Reading a thioredoxin surface from the binder's side

The most distinctive feature of this site is a tryptophan exposed beside the active-site cysteines of a thioredoxin from Tritrichomonadida. It is broad, flat and mostly nonpolar, with prolines on one side and acidic residues nearby. The binder is a small protein of 74 residues made of helices. No measured affinities support what follows: the structures and the binding outcomes alike are computed predictions.

Target thioredoxin: MSHPENVLVLPANTQPAAFKDLVQAEAGLVLVDFFATWCPPCQRLVAEIPNLAGEYPKVKFIKVNVEENEAVASQFNVSSIPHVSFLKAGDGQPQVLETIVGFNLAKIKQTLQSLS
Starting binder: DADEILAAFSEEMIAELRETLRAEREDPEEGEGQFLFMLYRFIEEEEGREILRVYDDAAEKLRLFNAVRERLLA

Predicted complex (target, then binder):
Amino acid sequence: MSHPENVLVLPANTQPAAFKDLVQAEAGLVLVDFFATWCPPCQRLVAEIPNLAGEYPKVKFIKVNVEENEAVASQFNVSSIPHVSFLKAGDGQPQVLETIVGFNLAKIKQTLQSLS
Amino acid sequence: DADEILAAFSEEMIAELRETLRAEREDPEEGEGQFLFMLYRFIEEEEGREILRVYDDAAEKLRLFNAVRERLLA
Repeated sequence: MSHPENVLVLPANTQPAAFKDLVQAEAGLVLVDFFATWCPPCQRLVAEIPNLAGEYPKVKFIKVNVEENEAVASQFNVSSIPHVSFLKAGDGQPQVLETIVGFNLAKIKQTLQSLS
Repeated sequence: DADEILAAFSEEMIAELRETLRAEREDPEEGEGQFLFMLYRFIEEEEGREILRVYDDAAEKLRLFNAVRERLLA
């Protein structure tokens, strides 16, 4: 297995409605990492995701490239990257539980522990 | 180039970018990505994707963004 089962790279041009359905299908916590390949702090966080996914196997990690998925990024009001959203399935649409902006691994780990 | 990009920006856009650079100096963990993403969004709004198509890979785009940063700090 060369890729953690609980990590997904969102396909390019995923529609906001399809993204919503993807999150609504998850039983547990979903962590969404909005990133760009030219963003150094984003790449530092992306490098940590495999370890986090191993520590939190019941959490779904979704990586969203903002250049490839501008509509989804806009839906979440992304104004800085990395932008980390903690979601769960809600009544009709995903519920946003927490948002962390910037590379803050300690806060991300604390939030994962609290919400998972 | 960096000069052409900056010439397209309003005084308000320039001030916002400079503010993110000041904020970055105070809190690098939260600020670095703010400048880069704001600049990316401003380029898309003012220049369209044509400028970014010239810089086809991440390293080239980052070099352009850093050149803009250097101009704003000068």

The tryptophan is the target's Trp38. In the starting model, the binder's third helix lays Leu36 and Tyr40 against it, and the fifth helix adds Ala58, Lys61 and Phe65. Phe37 of the binder covers the target's Val66 and the stretch from Val78 to Ile81. Each candidate below changes the parent, meaning the best design so far.

What happens with two edits on the third helix, aspartate in place of Glu32 and serine in place of Tyr40?

Prediction: affinity decreases sharply, and the parent stays. In the parent, Glu32 touches the target's Pro41 and pairs with its Arg44, while Tyr40 covers Trp38 and Glu67 and hydrogen-bonds to Glu70. The candidate's own pose is too uncertain to read new contacts. Serine lacks the aromatic ring, which probably costs contact with Trp38, but the two edits are not separated.

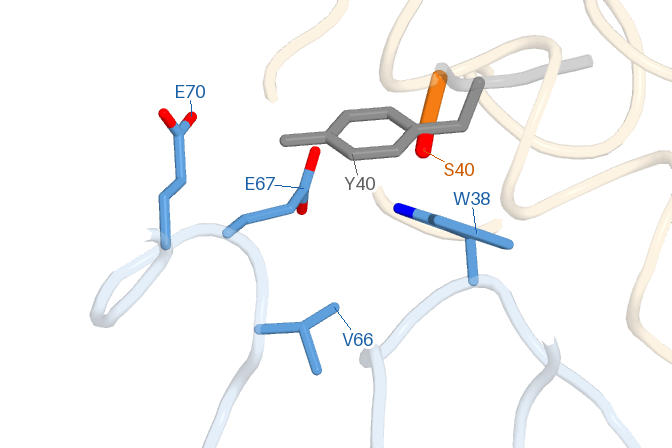
Serine in place of Tyr40, with the old side chain gray, the new one orange, and the target's Trp38, Val66, Glu67 and Glu70 blue. Only one of the repeated predictions is pictured each time, with dashes for its possible hydrogen bonds; the discussion ignores those that don't recur across predictions.

Does valine in place of Glu44, further along the same helix, help or hurt?

Prediction: this edit boosts binding, and the candidate becomes the parent. Glu44 sits near the target's Glu70, and both carry negative charge. Valine makes no steady contact of its own, so the likely benefit is relief from that repulsion. It comes even though a backbone hydrogen bond between the binder's Glu29 and the target's Phe103 disappears from the model.

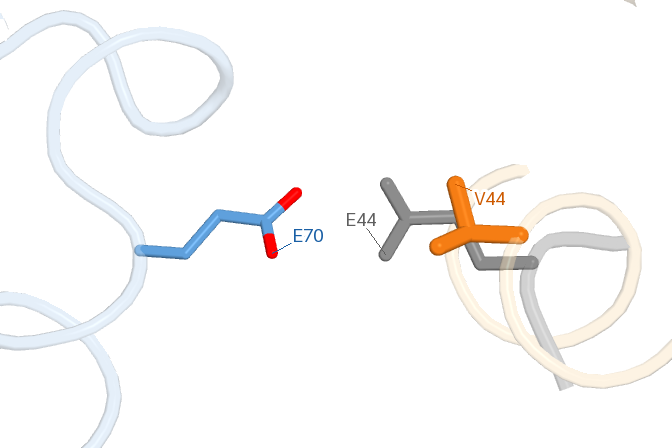
Valine in place of Glu44, near the target's Glu70.

On the fifth helix, what do arginine in place of Lys61 and serine in place of Leu62 do together?

Prediction: binding is greatly diminished, so the parent is kept. Arg61 still rests on Trp38 and still forms a salt bridge with the target's Glu67. Ser62, however, loses the contact Leu62 had with Pro40, and Ala58 no longer touches Trp38. Leu36 gains contact with Cys39. Replacing a greasy side chain with a small polar one beside a proline is a plausible cause, though the pair was tested only together.

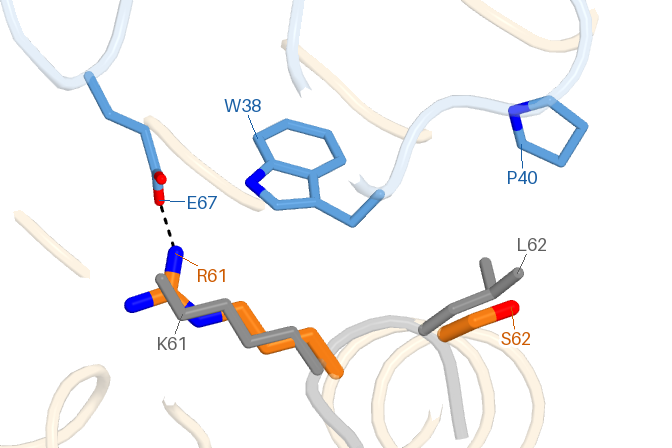
Arginine in place of Lys61 and serine in place of Leu62, with the target's Trp38, Pro40 and Glu67.

How does the parent respond to tyrosine in place of Phe37, at the center of the third helix's contact, along with glutamate in place of Val54 on the fourth helix?

Prediction: affinity increases, and both edits are carried forward. Tyr37 keeps every contact of Phe37, lying over the target's Val66, Val78, Ser79, Ser80 and Ile81. Residue 54 has no steady target contact before or after. The contacts therefore do not explain the gain, nor do they show which edit brings it.

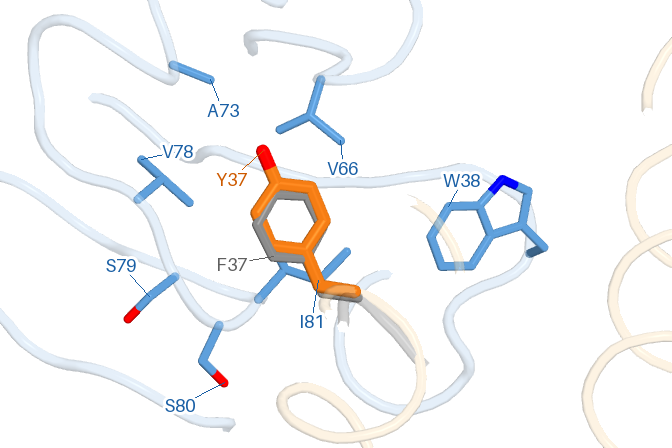
Tyrosine in place of Phe37, with the target's Trp38, Val66, Ala73, Val78, Ser79, Ser80 and Ile81.

Near the start of the third helix, what follows from glutamine in place of Glu30 and leucine in place of Glu32?

Prediction: affinity is essentially unchanged, and the parent stays. Glu30 lies against the target's Val101; Gln30 instead uses its side chain to hydrogen-bond to that residue's backbone. Leu32 touches Pro40 and Pro41, just as Glu32 does in this parent. The similar contacts fit the flat result, although opposing effects could also cancel.

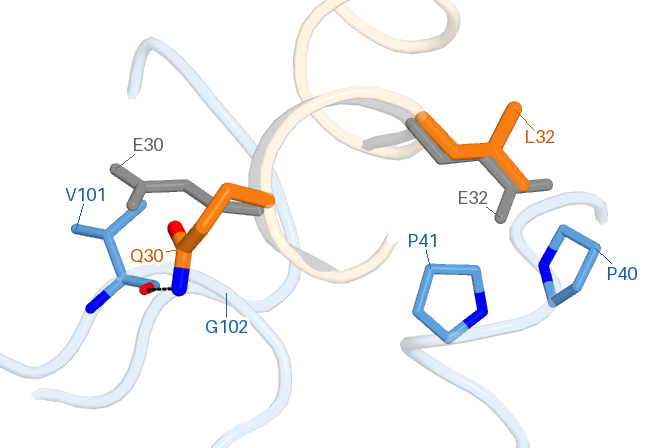
Glutamine in place of Glu30 and leucine in place of Glu32, with the target's Pro40, Pro41, Val101 and Gly102.

Can a large aromatic side chain serve at position 34, with tyrosine in place of Gln34?

Prediction: this single edit diminishes binding, and the parent remains. Gln34 contacts the target's Ser80 and hydrogen-bonds to it through the binder's backbone. Tyr34 keeps that bond and reaches Ser79 as well. More contact does not bring stronger predicted binding here, and the contacts give no reason for the loss.

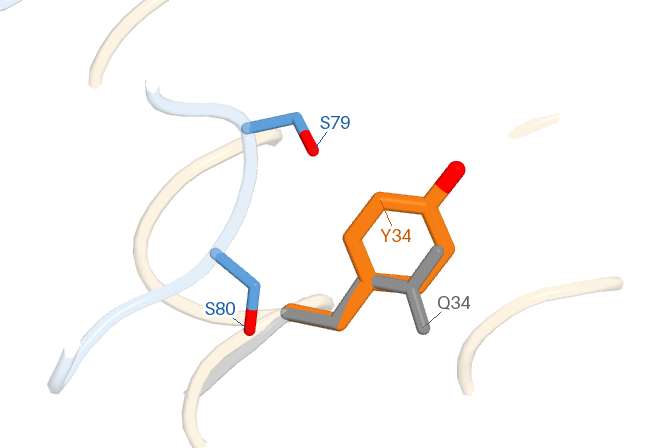
Tyrosine in place of Gln34, with the target's Ser79 and Ser80.

Three edits meet around Trp38: phenylalanine in place of Leu36, arginine in place of Lys61 and leucine in place of Phe65. What is the result?

Prediction: affinity drops steeply, leaving the parent in place. All three new side chains still touch Trp38, and Arg61 keeps its salt bridge with Glu67. Elsewhere, the binder's Glu29 loses its salt bridge with the target's Arg44. That lost charge pair may contribute, but the share of each edit is unknown.

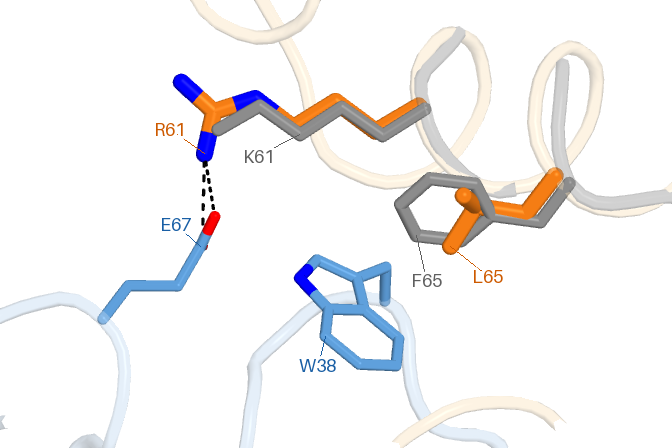
Arginine in place of Lys61 and leucine in place of Phe65, with the target's Trp38 and Glu67.

What if position 34 takes a positive charge, arginine in place of Gln34, while isoleucine stands in place of Phe65?

Prediction: the pair strongly diminishes binding, and the parent is unchanged. Arg34 keeps the backbone hydrogen bond to Ser80 but loses the side-chain contact there. Ile65 still meets Trp38, without an aromatic ring. The binder's Glu29 also loses Arg44, and Glu32 loses Pro40, while Gly33 gains a backbone bond with Ile81 and Leu36 reaches Cys39. The losses may outweigh the gains.

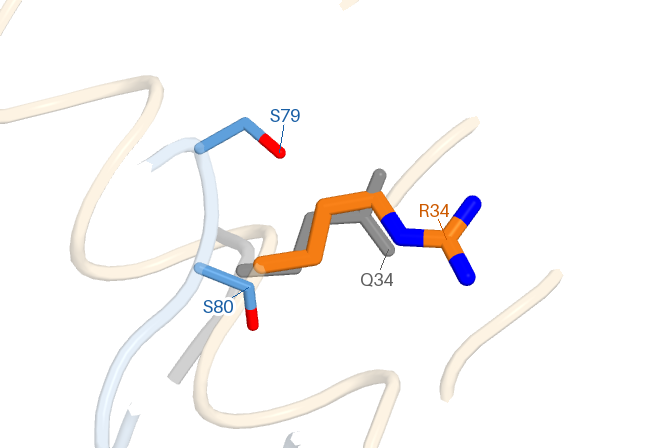
Arginine in place of Gln34, with the target's Ser79 and Ser80.

How do aspartate in place of Glu29 and glutamine in place of Glu30 fare together?

Prediction: affinity increases, and this candidate becomes the parent. Asp29 keeps the salt bridge with the target's Arg44 and adds both contact and a backbone hydrogen bond with Phe103. Gln30 again bonds through its side chain to the backbone of Val101. The added contacts at Phe103 are a likely source of the gain, but aspartate was not tested alone.

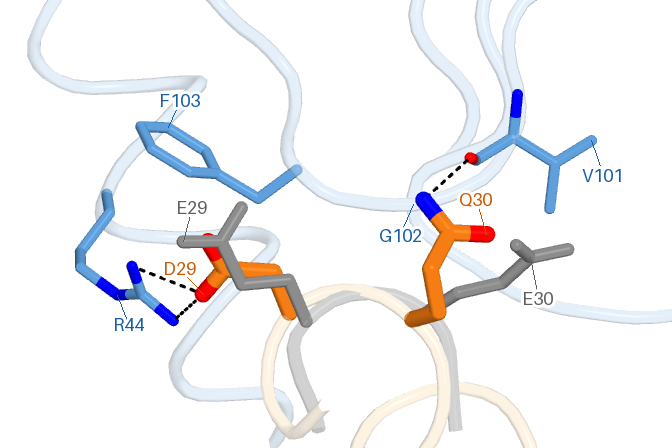
Aspartate in place of Glu29 and glutamine in place of Glu30, with the target's Arg44, Val101, Gly102 and Phe103.

What do glutamate in place of Gln34 and isoleucine in place of Leu36 change?

Prediction: binding is diminished by a large margin, and the parent holds. Glu34 keeps its backbone bond to Ser80 but no longer rests its side chain there. Ile36 still touches Trp38. The lost contact at Ser80 may matter, yet it seems a small change for so large a fall, and the edits are not separated.

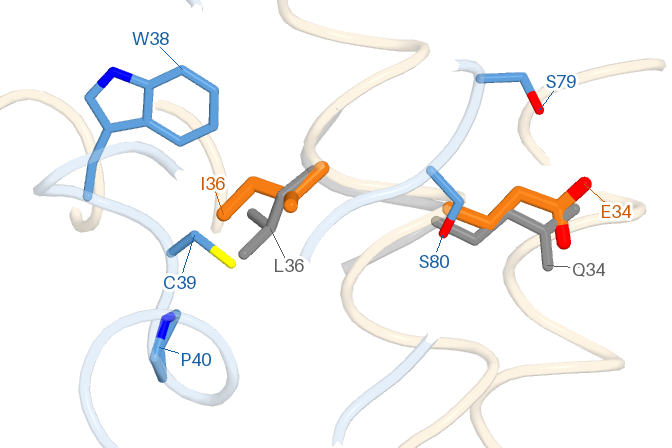
Isoleucine in place of Leu36 and glutamate in place of Gln34, with the target's Trp38, Cys39, Pro40, Ser79 and Ser80.

Would the interface tolerate methionine in place of Gln34, isoleucine in place of Tyr37 and asparagine in place of Ala58?

Prediction: it would not, as affinity decreases sharply; the parent stays. Tyr37 spans Val66 and the stretch from Val78 to Ile81, and Ala58 fits against Thr37 and Trp38. The candidate's placement is unreliable, so its contacts cannot be compared. Losing the aromatic ring at 37 may weaken that broad contact, but three edits share the result.

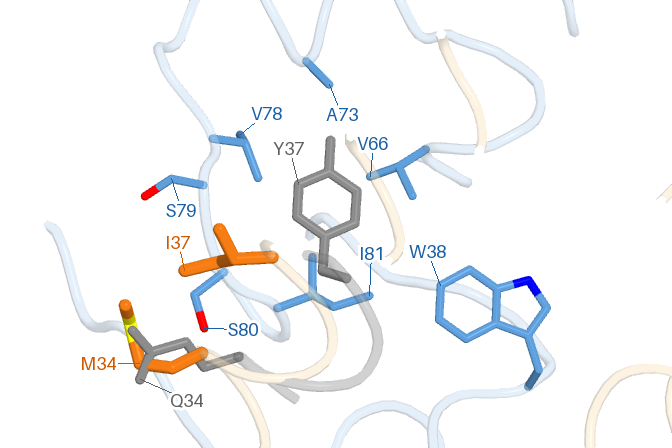
Isoleucine in place of Tyr37 and methionine in place of Gln34, laid onto the earlier design's pose, with the target's Trp38, Val66, Ala73, Val78, Ser79, Ser80 and Ile81.

Is there room for tyrosine in place of Gly33, with histidine in place of Lys61?

Prediction: the combination greatly diminishes binding, and the parent is retained. Gly33 sits close to the target's Cys39, Pro41, Ser80 and Ile81, with only slight contact. A large ring probably crowds that spot. Histidine is also less reliably charged than lysine, which pairs with Glu67. With no dependable pose, neither effect can be confirmed.

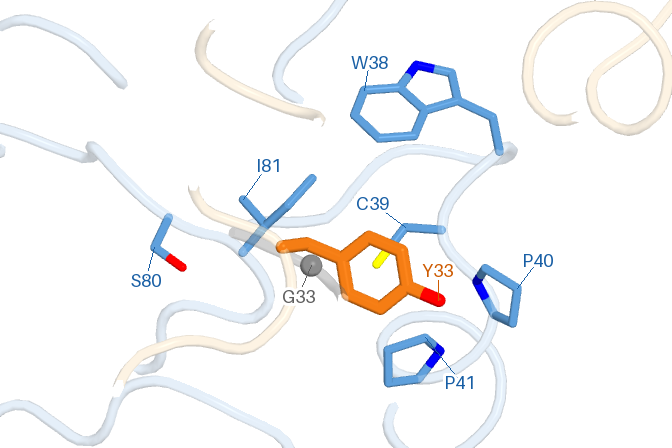
Tyrosine in place of Gly33, with the target's Trp38, Cys39, Pro40, Pro41, Ser80 and Ile81.

What comes of glutamate in place of Tyr40, methionine in place of Leu62 and tyrosine in place of Phe65?

Prediction: affinity falls heavily, and the parent does not change. Tyr40 lies on Trp38 and Glu67 and bonds to Glu70; Leu62 meets Pro40, and Phe65 meets Trp38. The new pose is not trustworthy. Glutamate would bring negative charge toward two acidic target residues, a likely penalty, though the other edits may also contribute.

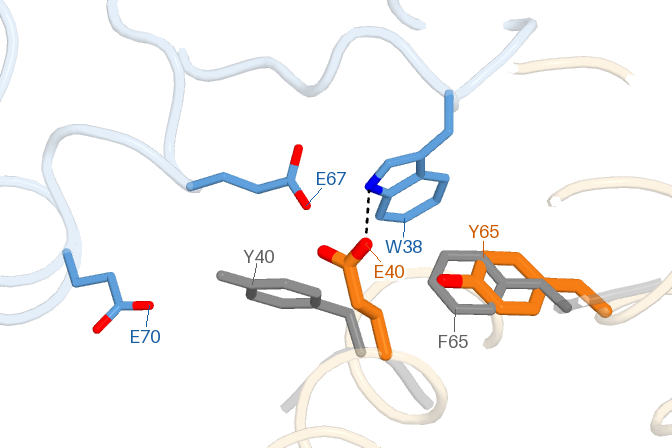
Glutamate in place of Tyr40 and tyrosine in place of Phe65, with the target's Trp38, Glu67 and Glu70.

If acid is a poor match there, does the opposite charge work: lysine in place of Tyr40, with isoleucine in place of Phe65?

Prediction: no, binding is again strongly diminished, and the parent stands. Lysine could suit Glu67 and Glu70 by charge, but it lacks tyrosine's ring, and Ile65 lacks phenylalanine's. Losing two aromatic side chains around Trp38 is a plausible reason. The pose is again too uncertain to test it.

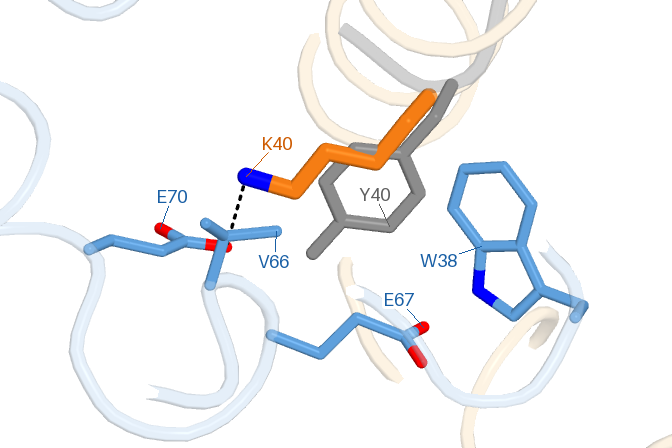
Lysine in place of Tyr40, with the target's Trp38, Val66, Glu67 and Glu70.

How do valine in place of Arg41 and glutamine in place of Ala58 affect the parent?

Prediction: affinity decreases, less drastically than in the candidate just before, and the parent is kept. Gln58 still touches Thr37 but loses Trp38, where small, nonpolar Ala58 fits. Arg41 has only a glancing contact with the target's Val78, and Val41 has none. The loss at Trp38 is the likelier cause, though not an isolated one.

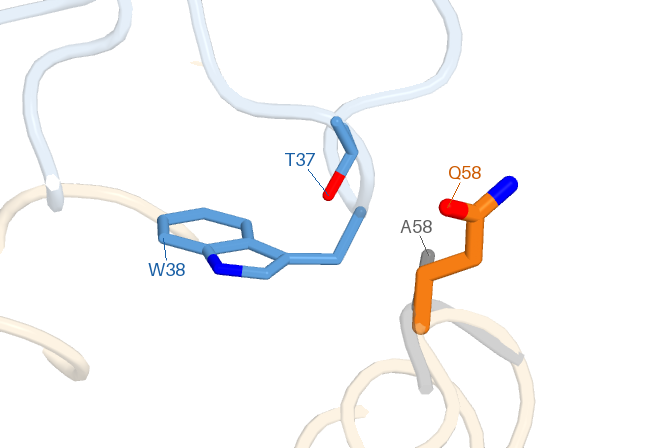
Glutamine in place of Ala58, with the target's Thr37 and Trp38.

What do histidine in place of Gln34, glycine in place of Glu47 and proline in place of Glu50 do together?

Prediction: the trio boosts binding and becomes the parent. His34 keeps both the backbone hydrogen bond and the contact with Ser80. Residues 47, in a loop, and 50, on the fourth helix, make no steady target contact before or after. The contacts do not explain the gain, and it cannot be assigned to any one edit.

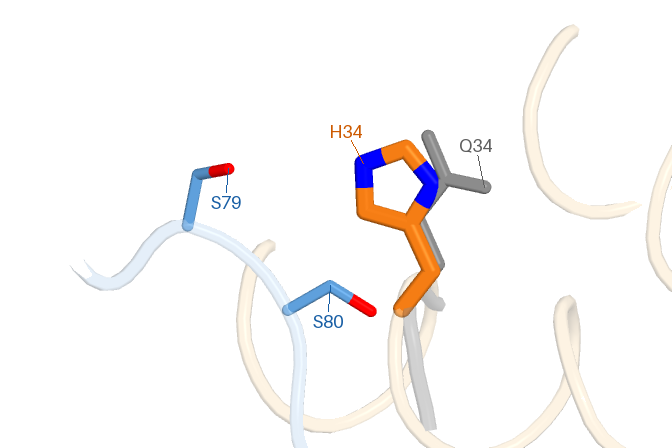
Histidine in place of Gln34, with the target's Ser79 and Ser80.

That candidate is the best design overall, with predicted affinity far above the start.

Final binder: DADEILAAFSEEMIAELRETLRAEREDPDQGEGHFLYMLYRFIVEEGGRPILREYDDAAEKLRLFNAVRERLLA

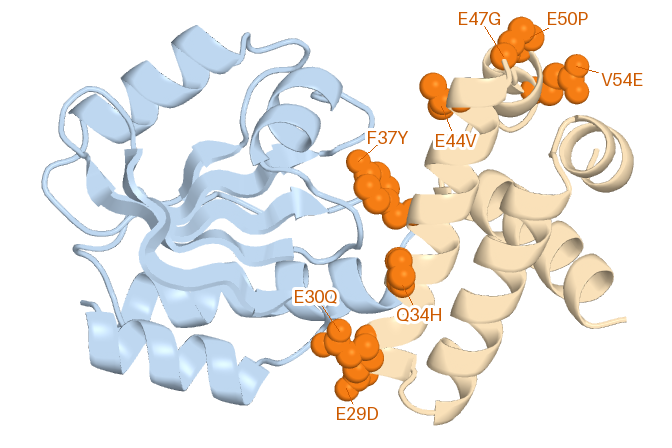
The whole final complex, with the target pale blue, the binder pale orange, and the side chains that differ from the start shown as orange spheres.

What does this target want from a binder? The predictions favor a nonpolar and aromatic surface around Trp38: Leu36, Tyr40 and Phe65, with small Ala58 beside them. Every replacement tried at these four positions came in a weaker candidate, though always alongside other edits. Leu62 suits Pro40, and Lys61 pairs with Glu67; arginine keeps that pairing but appeared only in losing combinations.

Position 37 favors a broad aromatic side chain, either phenylalanine or tyrosine. At 34, the backbone bond to Ser80 survives several side chains, so it does not guarantee strong predicted binding; glutamine and histidine fare best in the company tested. At the edge, Asp29 serves Arg44 and Phe103, and Gln30 serves the backbone of Val101.

Near Glu70, the predictions favor Tyr40 and the positive charge of Arg49, and advise against an added acid. They also caution against bulk at Gly33, with less certainty because that edit was never tested alone.